A tryptophan, with its broad ring and hydrogen-bonding NH, is the most distinctive residue at this site on the target, an AP2 domain-containing protein from Micromonospora. The binder is a helical minibinder of 94 residues.

Target sequence: MMVEEHWWNGDTTPRGRRDVYIRTDGQGWEVRAQIGGASGRERVQQCPSRASAAILADAWRGTHPSWRELTR

Starting binder: SQEEMEERLEEYIRLAKKLVQRAAKEVPAKNIESTFRKDVKFMKSLIKNLIKSIKEELPDEEVAEELISRTLEALRNFIKNFKKVVKEKLKKAQ

Structure prediction before any mutation:
Amino acid sequence: MMVEEHWWNGDTTPRGRRDVYIRTDGQGWEVRAQIGGASGRERVQQCPSRASAAILADAWRGTHPSWRELTR
Amino acid sequence: SQEEMEERLEEYIRLAKKLVQRAAKEVPAKNIESTFRKDVKFMKSLIKNLIKSIKEELPDEEVAEELISRTLEALRNFIKNFKKVVKEKLKKAQ
């Protein structure tokens, strides 16, 4: 799957770091939320469209102002 | 924890509102029924998984039942609000 969006909550600590990815293989979409970076815990949800993935990813990030996009 | 489950419920309430708003603003009448079916299935899956987590992780039965009731109400409200959008778009397409 390819990463279409990558967001980071700006927290550099291992316990506080949160990342949210939107990924696709051209057919399916998923949102992947990480706690503690790539080696930490993940929550993954398959989504029926790019739009629903974007909306879910935004909901998972919440309203905290520290989130920033790291997408290539 | 109860706090984590309540945060997930609030996330899903926000998601539900945005899905309905997108449907109203961006989805044409020809696609509205298929979009409704897909988004309801999606939200039902999320709600089912949250209810499962509540039952498995919250030891206090009264707290769990209350949170499950609120979660099901959120699903009912989502379906109700989305149905209004479907009705309005199909009416305008006549």
């Amino acid at each position: 799957m390819m990463v279409e969006e990558h967001w980071w909550n700006g927290d550099t600590t291992p316990r506080g770091r949160r990342d949210v990815y939107i990924r696709t293989d051209g057919q399916g979409w998923e949102v992947r939320a990480q706690i503690g970076g790539a080696s930490g815990r993940e929550r993954v949800q398959q989504c029926p469209s790019r739009a629903s993935a974007a909306i879910l990813a935004d909901a998972w990030r919440g309203t905290h102002p520290s989130w920033r996009e790291l997408t290539r | 924890s109860q706090e984590e489950m309540e945060e997930r419920l609030e996330e899903y309430i926000r998601l539900a509102k945005k899905l309905v708003q997108r449907a109203a603003k961006e989805v044409p009448a020809k696609n509205i029924e298929s979009t409704f079916r897909k988004d309801v299935k999606f939200m039902k899956s999320l709600i089912k998984n949250l209810i499962k987590s509540i039952k498995e992780e919250l030891p206090d039965e009264e707290v769990a039942e209350e949170l499950i009731s609120r979660t099901l109400e959120a699903l009912r409200n989502f379906i109700k609000n989305f149905k209004k959008v479907v009705k309005e778009k199909l009416k305008k397409a006549q």

That tryptophan, W60, shares a target helix with A51, S52, I55, L56, D58 and A59. Alongside it, a strand carries R43, Q45, Q46 and C47 into a loop at P48. Each round edits the running best and is compared with it, beginning with a starting design that cannot be placed on the target with confidence. All structures and binding effects here are computed rather than measured, so they may be mistaken.

Round 1 makes L15V in the binder's first helix, and the modelled interaction gets far stronger. The binder now has a defined position, with V15 against the target's I55 and L56. Valine is hydrophobic like leucine but shorter, so it probably lets the helix settle closer to this nonpolar patch. The variant becomes the running best.

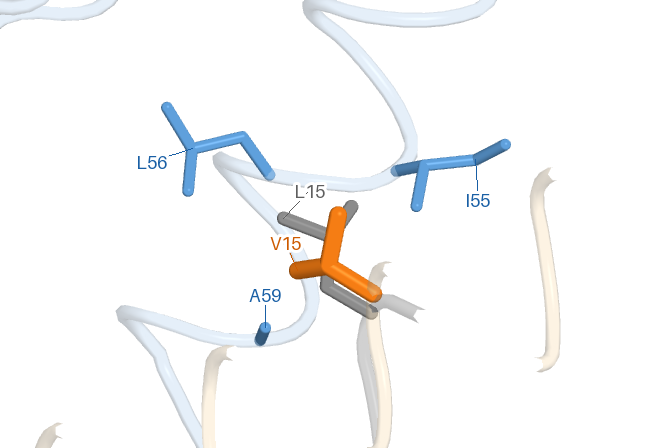
L15V beside target I55, L56 and A59, with the old side chain in gray, the new one in orange and target residues in blue. Only one of the repeated predictions is pictured each time, with dashes for its possible hydrogen bonds; the text goes by what most predictions agree on, which may be fewer bonds.

Round 2 tries K25E, farther along the same helix, and the ranking hardly moves. Neither lysine nor glutamate keeps a contact with the target, which likely explains why reversing the charge matters so little. K25 stays.

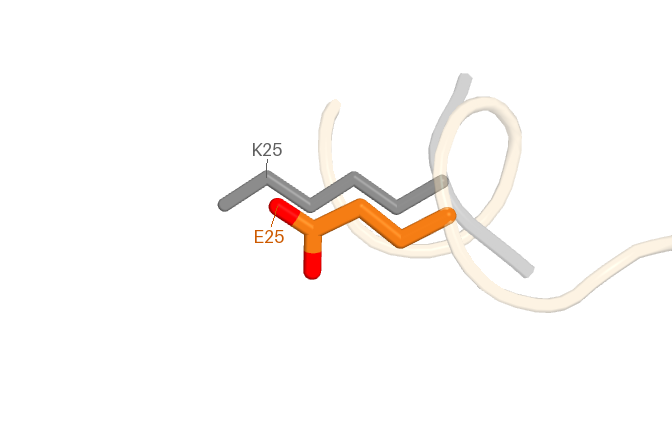
K25E on the binder, with no target residue near enough to draw.

Round 3 combines V15K and R22W in the first helix, giving a far poorer predicted binder. In the running best, V15 lies against the target's I55 and L56 and R22 touches its A51, whereas the variant has no reliable placement. A charge on the hydrophobic patch is a plausible cause, but so is the bulk of tryptophan, and the two cannot be separated here. Both edits are dropped.

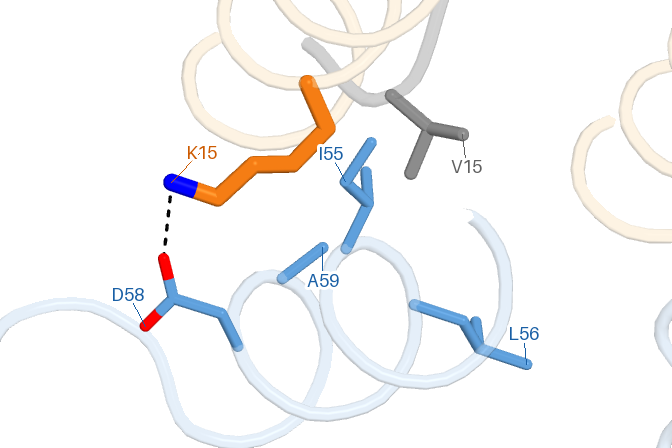
V15K with target I55, L56, D58 and A59.

In round 4, F42I and N49Y go into the second helix, and the design ranks far worse. The binder's F42 had spread across target Q45, C47, P48, S52 and L56, while N49 only grazed Q45. With both replaced, the binding position becomes uncertain. Isoleucine branches near the backbone and may lack the reach to span strand and helix, though the added tyrosine could also interfere. Neither is kept.

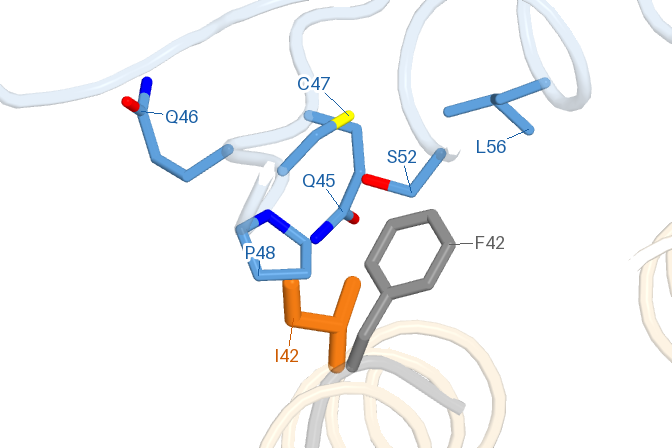
F42I laid onto the earlier design's pose, with target Q45, Q46, C47, P48, S52 and L56.

Round 5 pairs L19V in the first helix with L46S in the second, and the predicted effect is strongly negative. L19 had rested on the target's S52 and I55, and L46 on its Q45, but the variant finds no convincing fit. Both edits remove nonpolar surface from the binding face, so either or both could be responsible. The leucines stay.

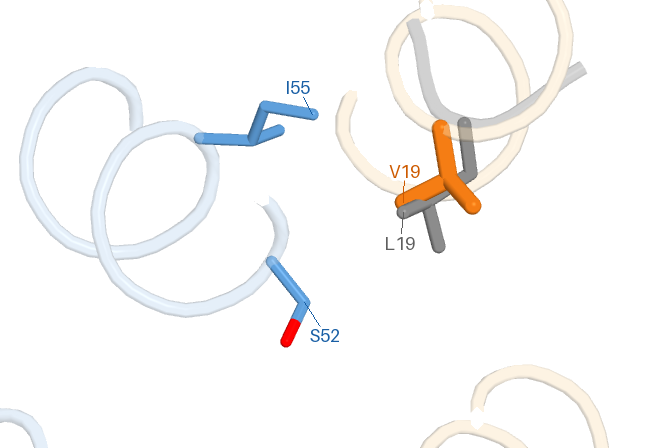
L19V next to target S52 and I55.

Round 6 brings E11Q to the first helix, an edit predicted to stabilize the complex. E11 formed a salt bridge with the target's R43. Q11 instead hydrogen-bonds to the backbone of target A59 and nestles against A59 and W60. Glutamine's amide can donate a hydrogen bond where a charged glutamate cannot, and that bond with its close fit seems to be worth more than the charge pair. E11Q joins L15V in the running best.

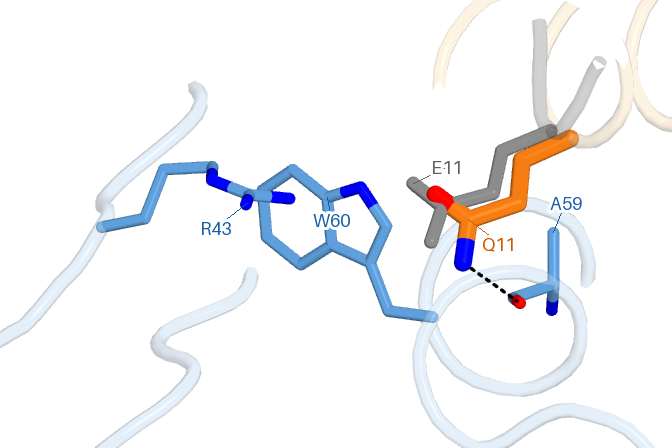
E11Q among target R43, A59 and W60.

With L46H in round 7, the modelled interaction gets weaker. In the running best, the binder's L46 reaches both Q45 and L56 on the target, while histidine keeps only Q45. Elsewhere, binder F42 picks up target Q46 and binder N49 hydrogen-bonds to Q45, but these gains apparently do not make up for the lost hydrophobic contact. L46 is retained.

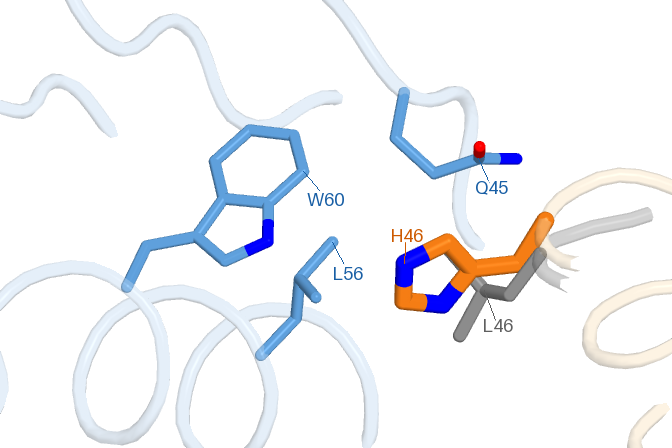
L46H with target Q45, L56 and W60.

Round 8 tests F42N alone, and it ranks far worse. The ring that linked the target's strand, P48 and helix gives way to a small polar amide, and the binder can no longer be positioned with confidence. This single edit suggests that position 42 needs a sizeable nonpolar side chain. The running best is unchanged.

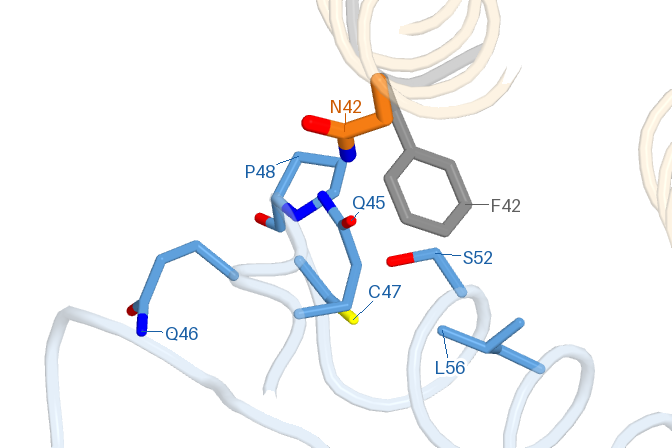
F42N superimposed on the earlier design's pose, beside target Q45, Q46, C47, P48, S52 and L56.

Round 9 makes Q11F and N49S, which together are predicted to destabilize the complex greatly. F11 touches the target's L56, A59 and W60 but cannot make glutamine's hydrogen bond, and S49 gives up a faint contact with Q45. Binder V15 also loses I55 and L56, and F42 loses L56. The new ring may be wedging the central patch apart, although this pair does not isolate its effect. Both edits are discarded.

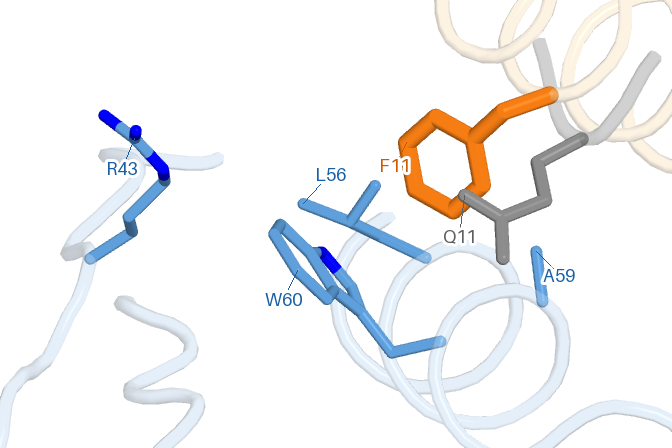
Q11F near target R43, L56, A59 and W60.

For K18L in round 10, the predicted effect is neutral. Either side chain reaches from the first helix to the target's I55. Leucine forfeits the salt bridge to target D58, but the binder's R14 takes it over, which may be why little changes. K18 stays.

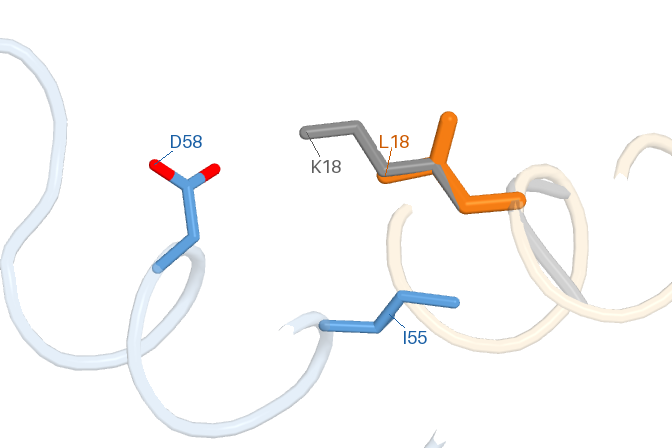
K18L alongside target I55 and D58.

Round 11 introduces V15W, and the result is a far poorer predicted binder. Valine's fit against target I55 and L56 is replaced by an uncertain binding position. Tryptophan is probably much too large for the space, in line with leucine also faring far worse than valine here. V15 remains.

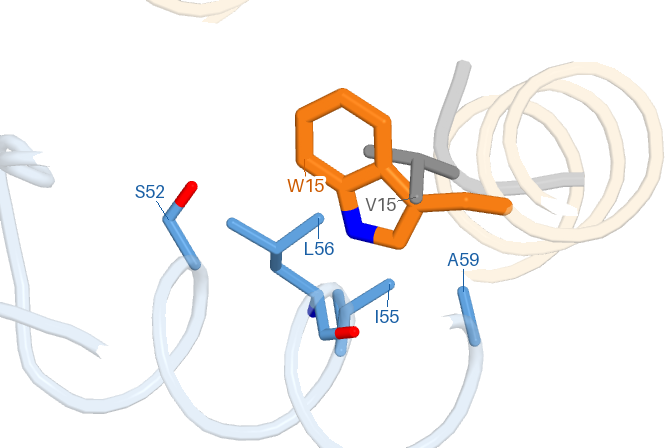
V15W with target S52, I55, L56 and A59.

Round 12, N49T, leaves the modelled interaction about as strong as before. Asparagine only brushes the target's Q45 and threonine makes no lasting contact, so this second-helix position looks peripheral. The edit is not carried forward.

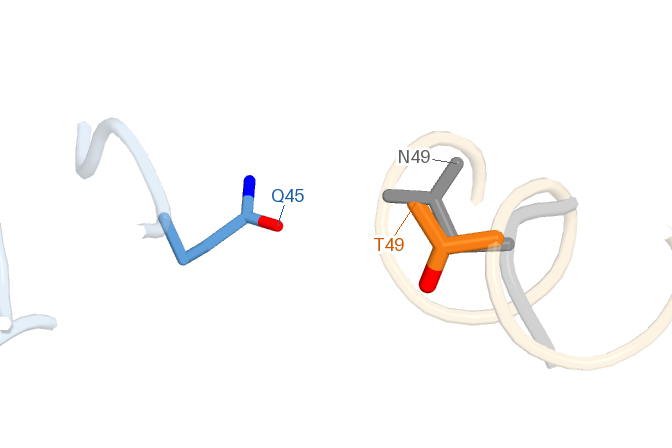
N49T near target Q45.

Round 13 puts R8P early in the first helix, and the design ranks about the same. The binder's R8 sits near the target's R43, another positive charge, while proline has no steady partner. Relief of that repulsion might be offset by proline's tendency to disturb a helix, or the position may simply matter little. R8 stays.

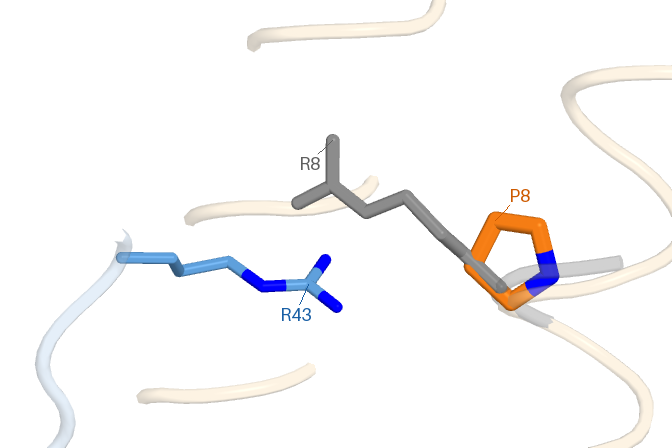
R8P and target R43.

In round 14, R22H and F42M arrive together, and the predicted effect is positive. H22 touches target A51 as arginine did. M42 keeps the ring's contacts with Q45, C47, P48 and S52, though not L56. Elsewhere, binder Y12 now leans on and hydrogen-bonds to target W60, while binder L19 loses I55. Long, flexible methionine may let the binder reseat itself, but neither edit can be credited alone. Both enter the running best.

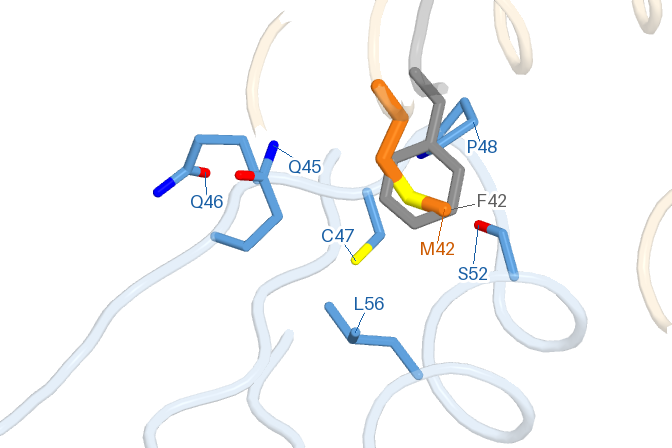
F42M with target Q45, Q46, C47, P48, S52 and L56.

Round 15 makes L19Y, and the modelled interaction gets far weaker. Leucine touched only the target's S52, whereas tyrosine hydrogen-bonds to both its side chain and backbone and reaches I55, as does binder H22. Farther along the site, however, binder Q11 loses its snug contact with A59 and Y12 comes away from W60. The larger ring may tilt the helix, so that local gains cost the fit elsewhere. L19 is kept.

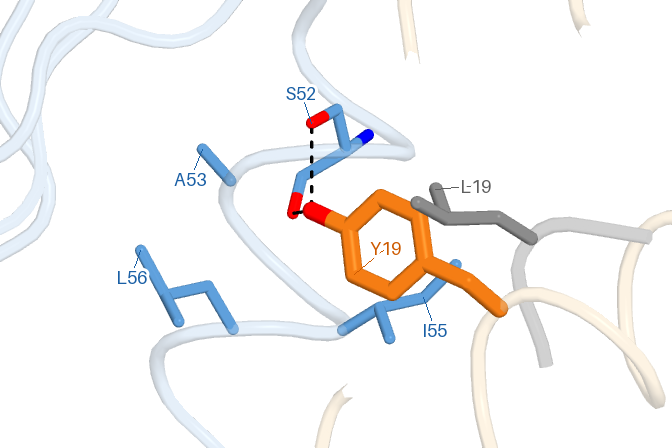
L19Y beside target S52, A53, I55 and L56.

Q11L, in round 16, ranks worse. Leucine still lies against the target's A59 and W60 but cannot hydrogen-bond to the A59 backbone. Binder Y12 also loses W60, and V15 loses I55. The amide thus appears to help align the first helix in a way that nonpolar contact alone does not, and Q11 stays.

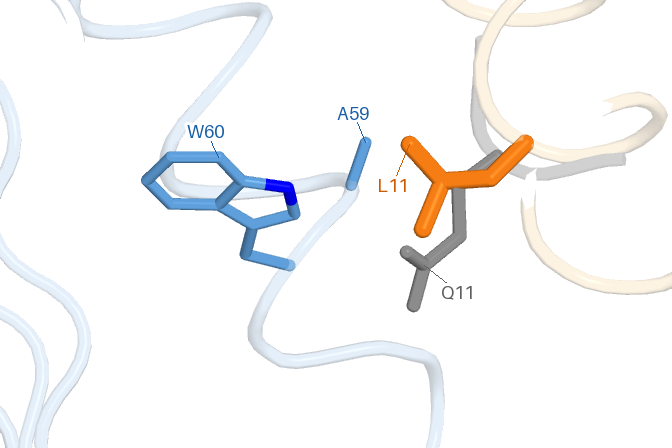
Q11L next to target A59 and W60.

Round 17 tries Y12Q in the first helix, with essentially no change in predicted binding. Tyrosine's hydrogen bond and ring contact with target W60 both disappear, and glutamine forms nothing steady in their place. Those contacts therefore look dispensable, which makes them a doubtful explanation for the gain in round 14. The running best keeps Y12.

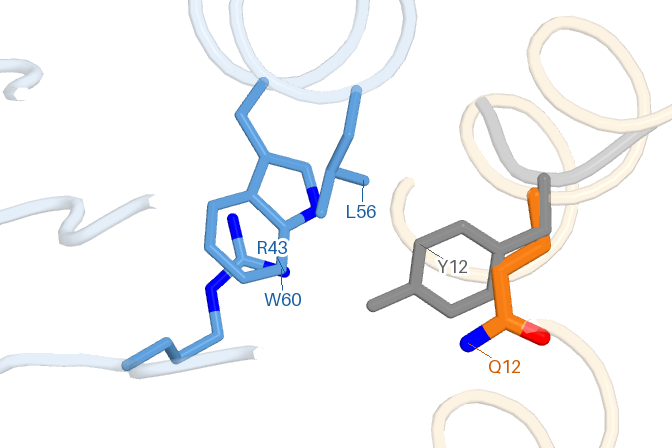
Y12Q with target R43, L56 and W60.

Round 18 places S45H and L46H side by side in the second helix, and the pair is predicted to destabilize the complex severely. Binder S45 had hydrogen-bonded to target Q45, and L46 had touched Q45 and L56, but the variant has no dependable placement. L46H alone did less harm in an earlier background, so the second histidine may add crowding against the strand. Neither edit is adopted.

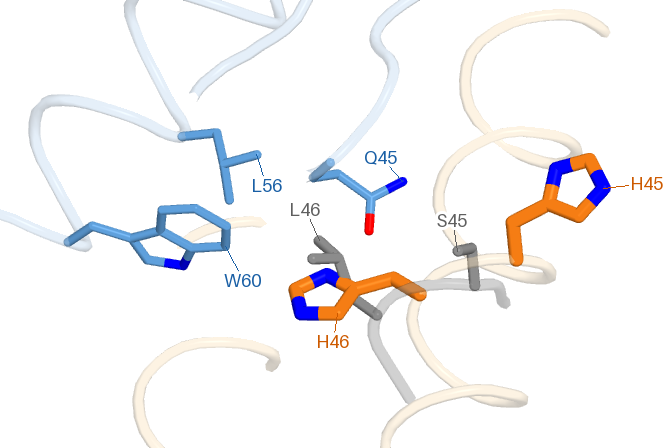
L46H and S45H with target Q45, L56 and W60.

The best design overall is the one from round 14. It carries E11Q, L15V, R22H and F42M, ranks far better than the start, and has a confidently predicted interface.

Its sequence: SQEEMEERLEQYIRVAKKLVQHAAKEVPAKNIESTFRKDVKMMKSLIKNLIKSIKEELPDEEVAEELISRTLEALRNFIKNFKKVVKEKLKKAQ

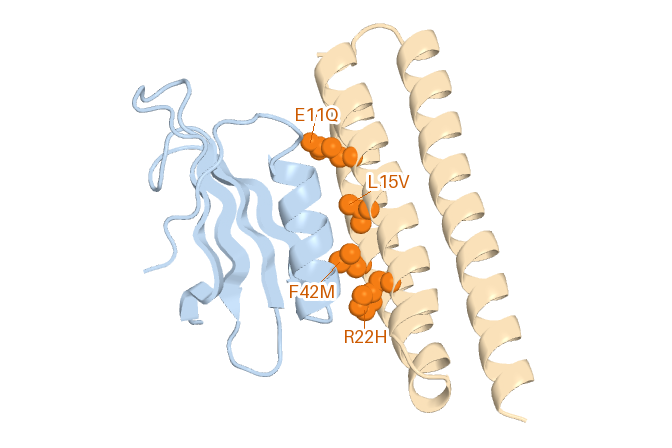
The whole final complex, with the target in pale blue, the binder in pale orange and side chains that differ from the start as orange spheres.

Against this target, the predictions favor a hydrophobic center of carefully matched size. Binder position 15 does best with a compact valine against the target's I55 and L56. Position 42 suits a long nonpolar side chain covering target Q45, C47, P48 and S52, either phenylalanine or, as tested together with H22, methionine. Leucine is the best residue tried at position 19, facing target S52, and at position 46, facing Q45 and L56.

Around that center, the predictions favor glutamine at binder position 11, hydrogen-bonded to the target's A59 backbone beside W60, over an acidic or purely hydrophobic residue. The best design also pairs its S45 with target Q45 and its K18 with target D58, although the need for those bonds is not established. The single edits at binder positions 8, 12, 18, 25 and 49 make little difference. What the predictions advise against is extra bulk at 15 or 19, polar replacements at 42 or 46, and adding local contacts at the expense of the fit along the rest of the site.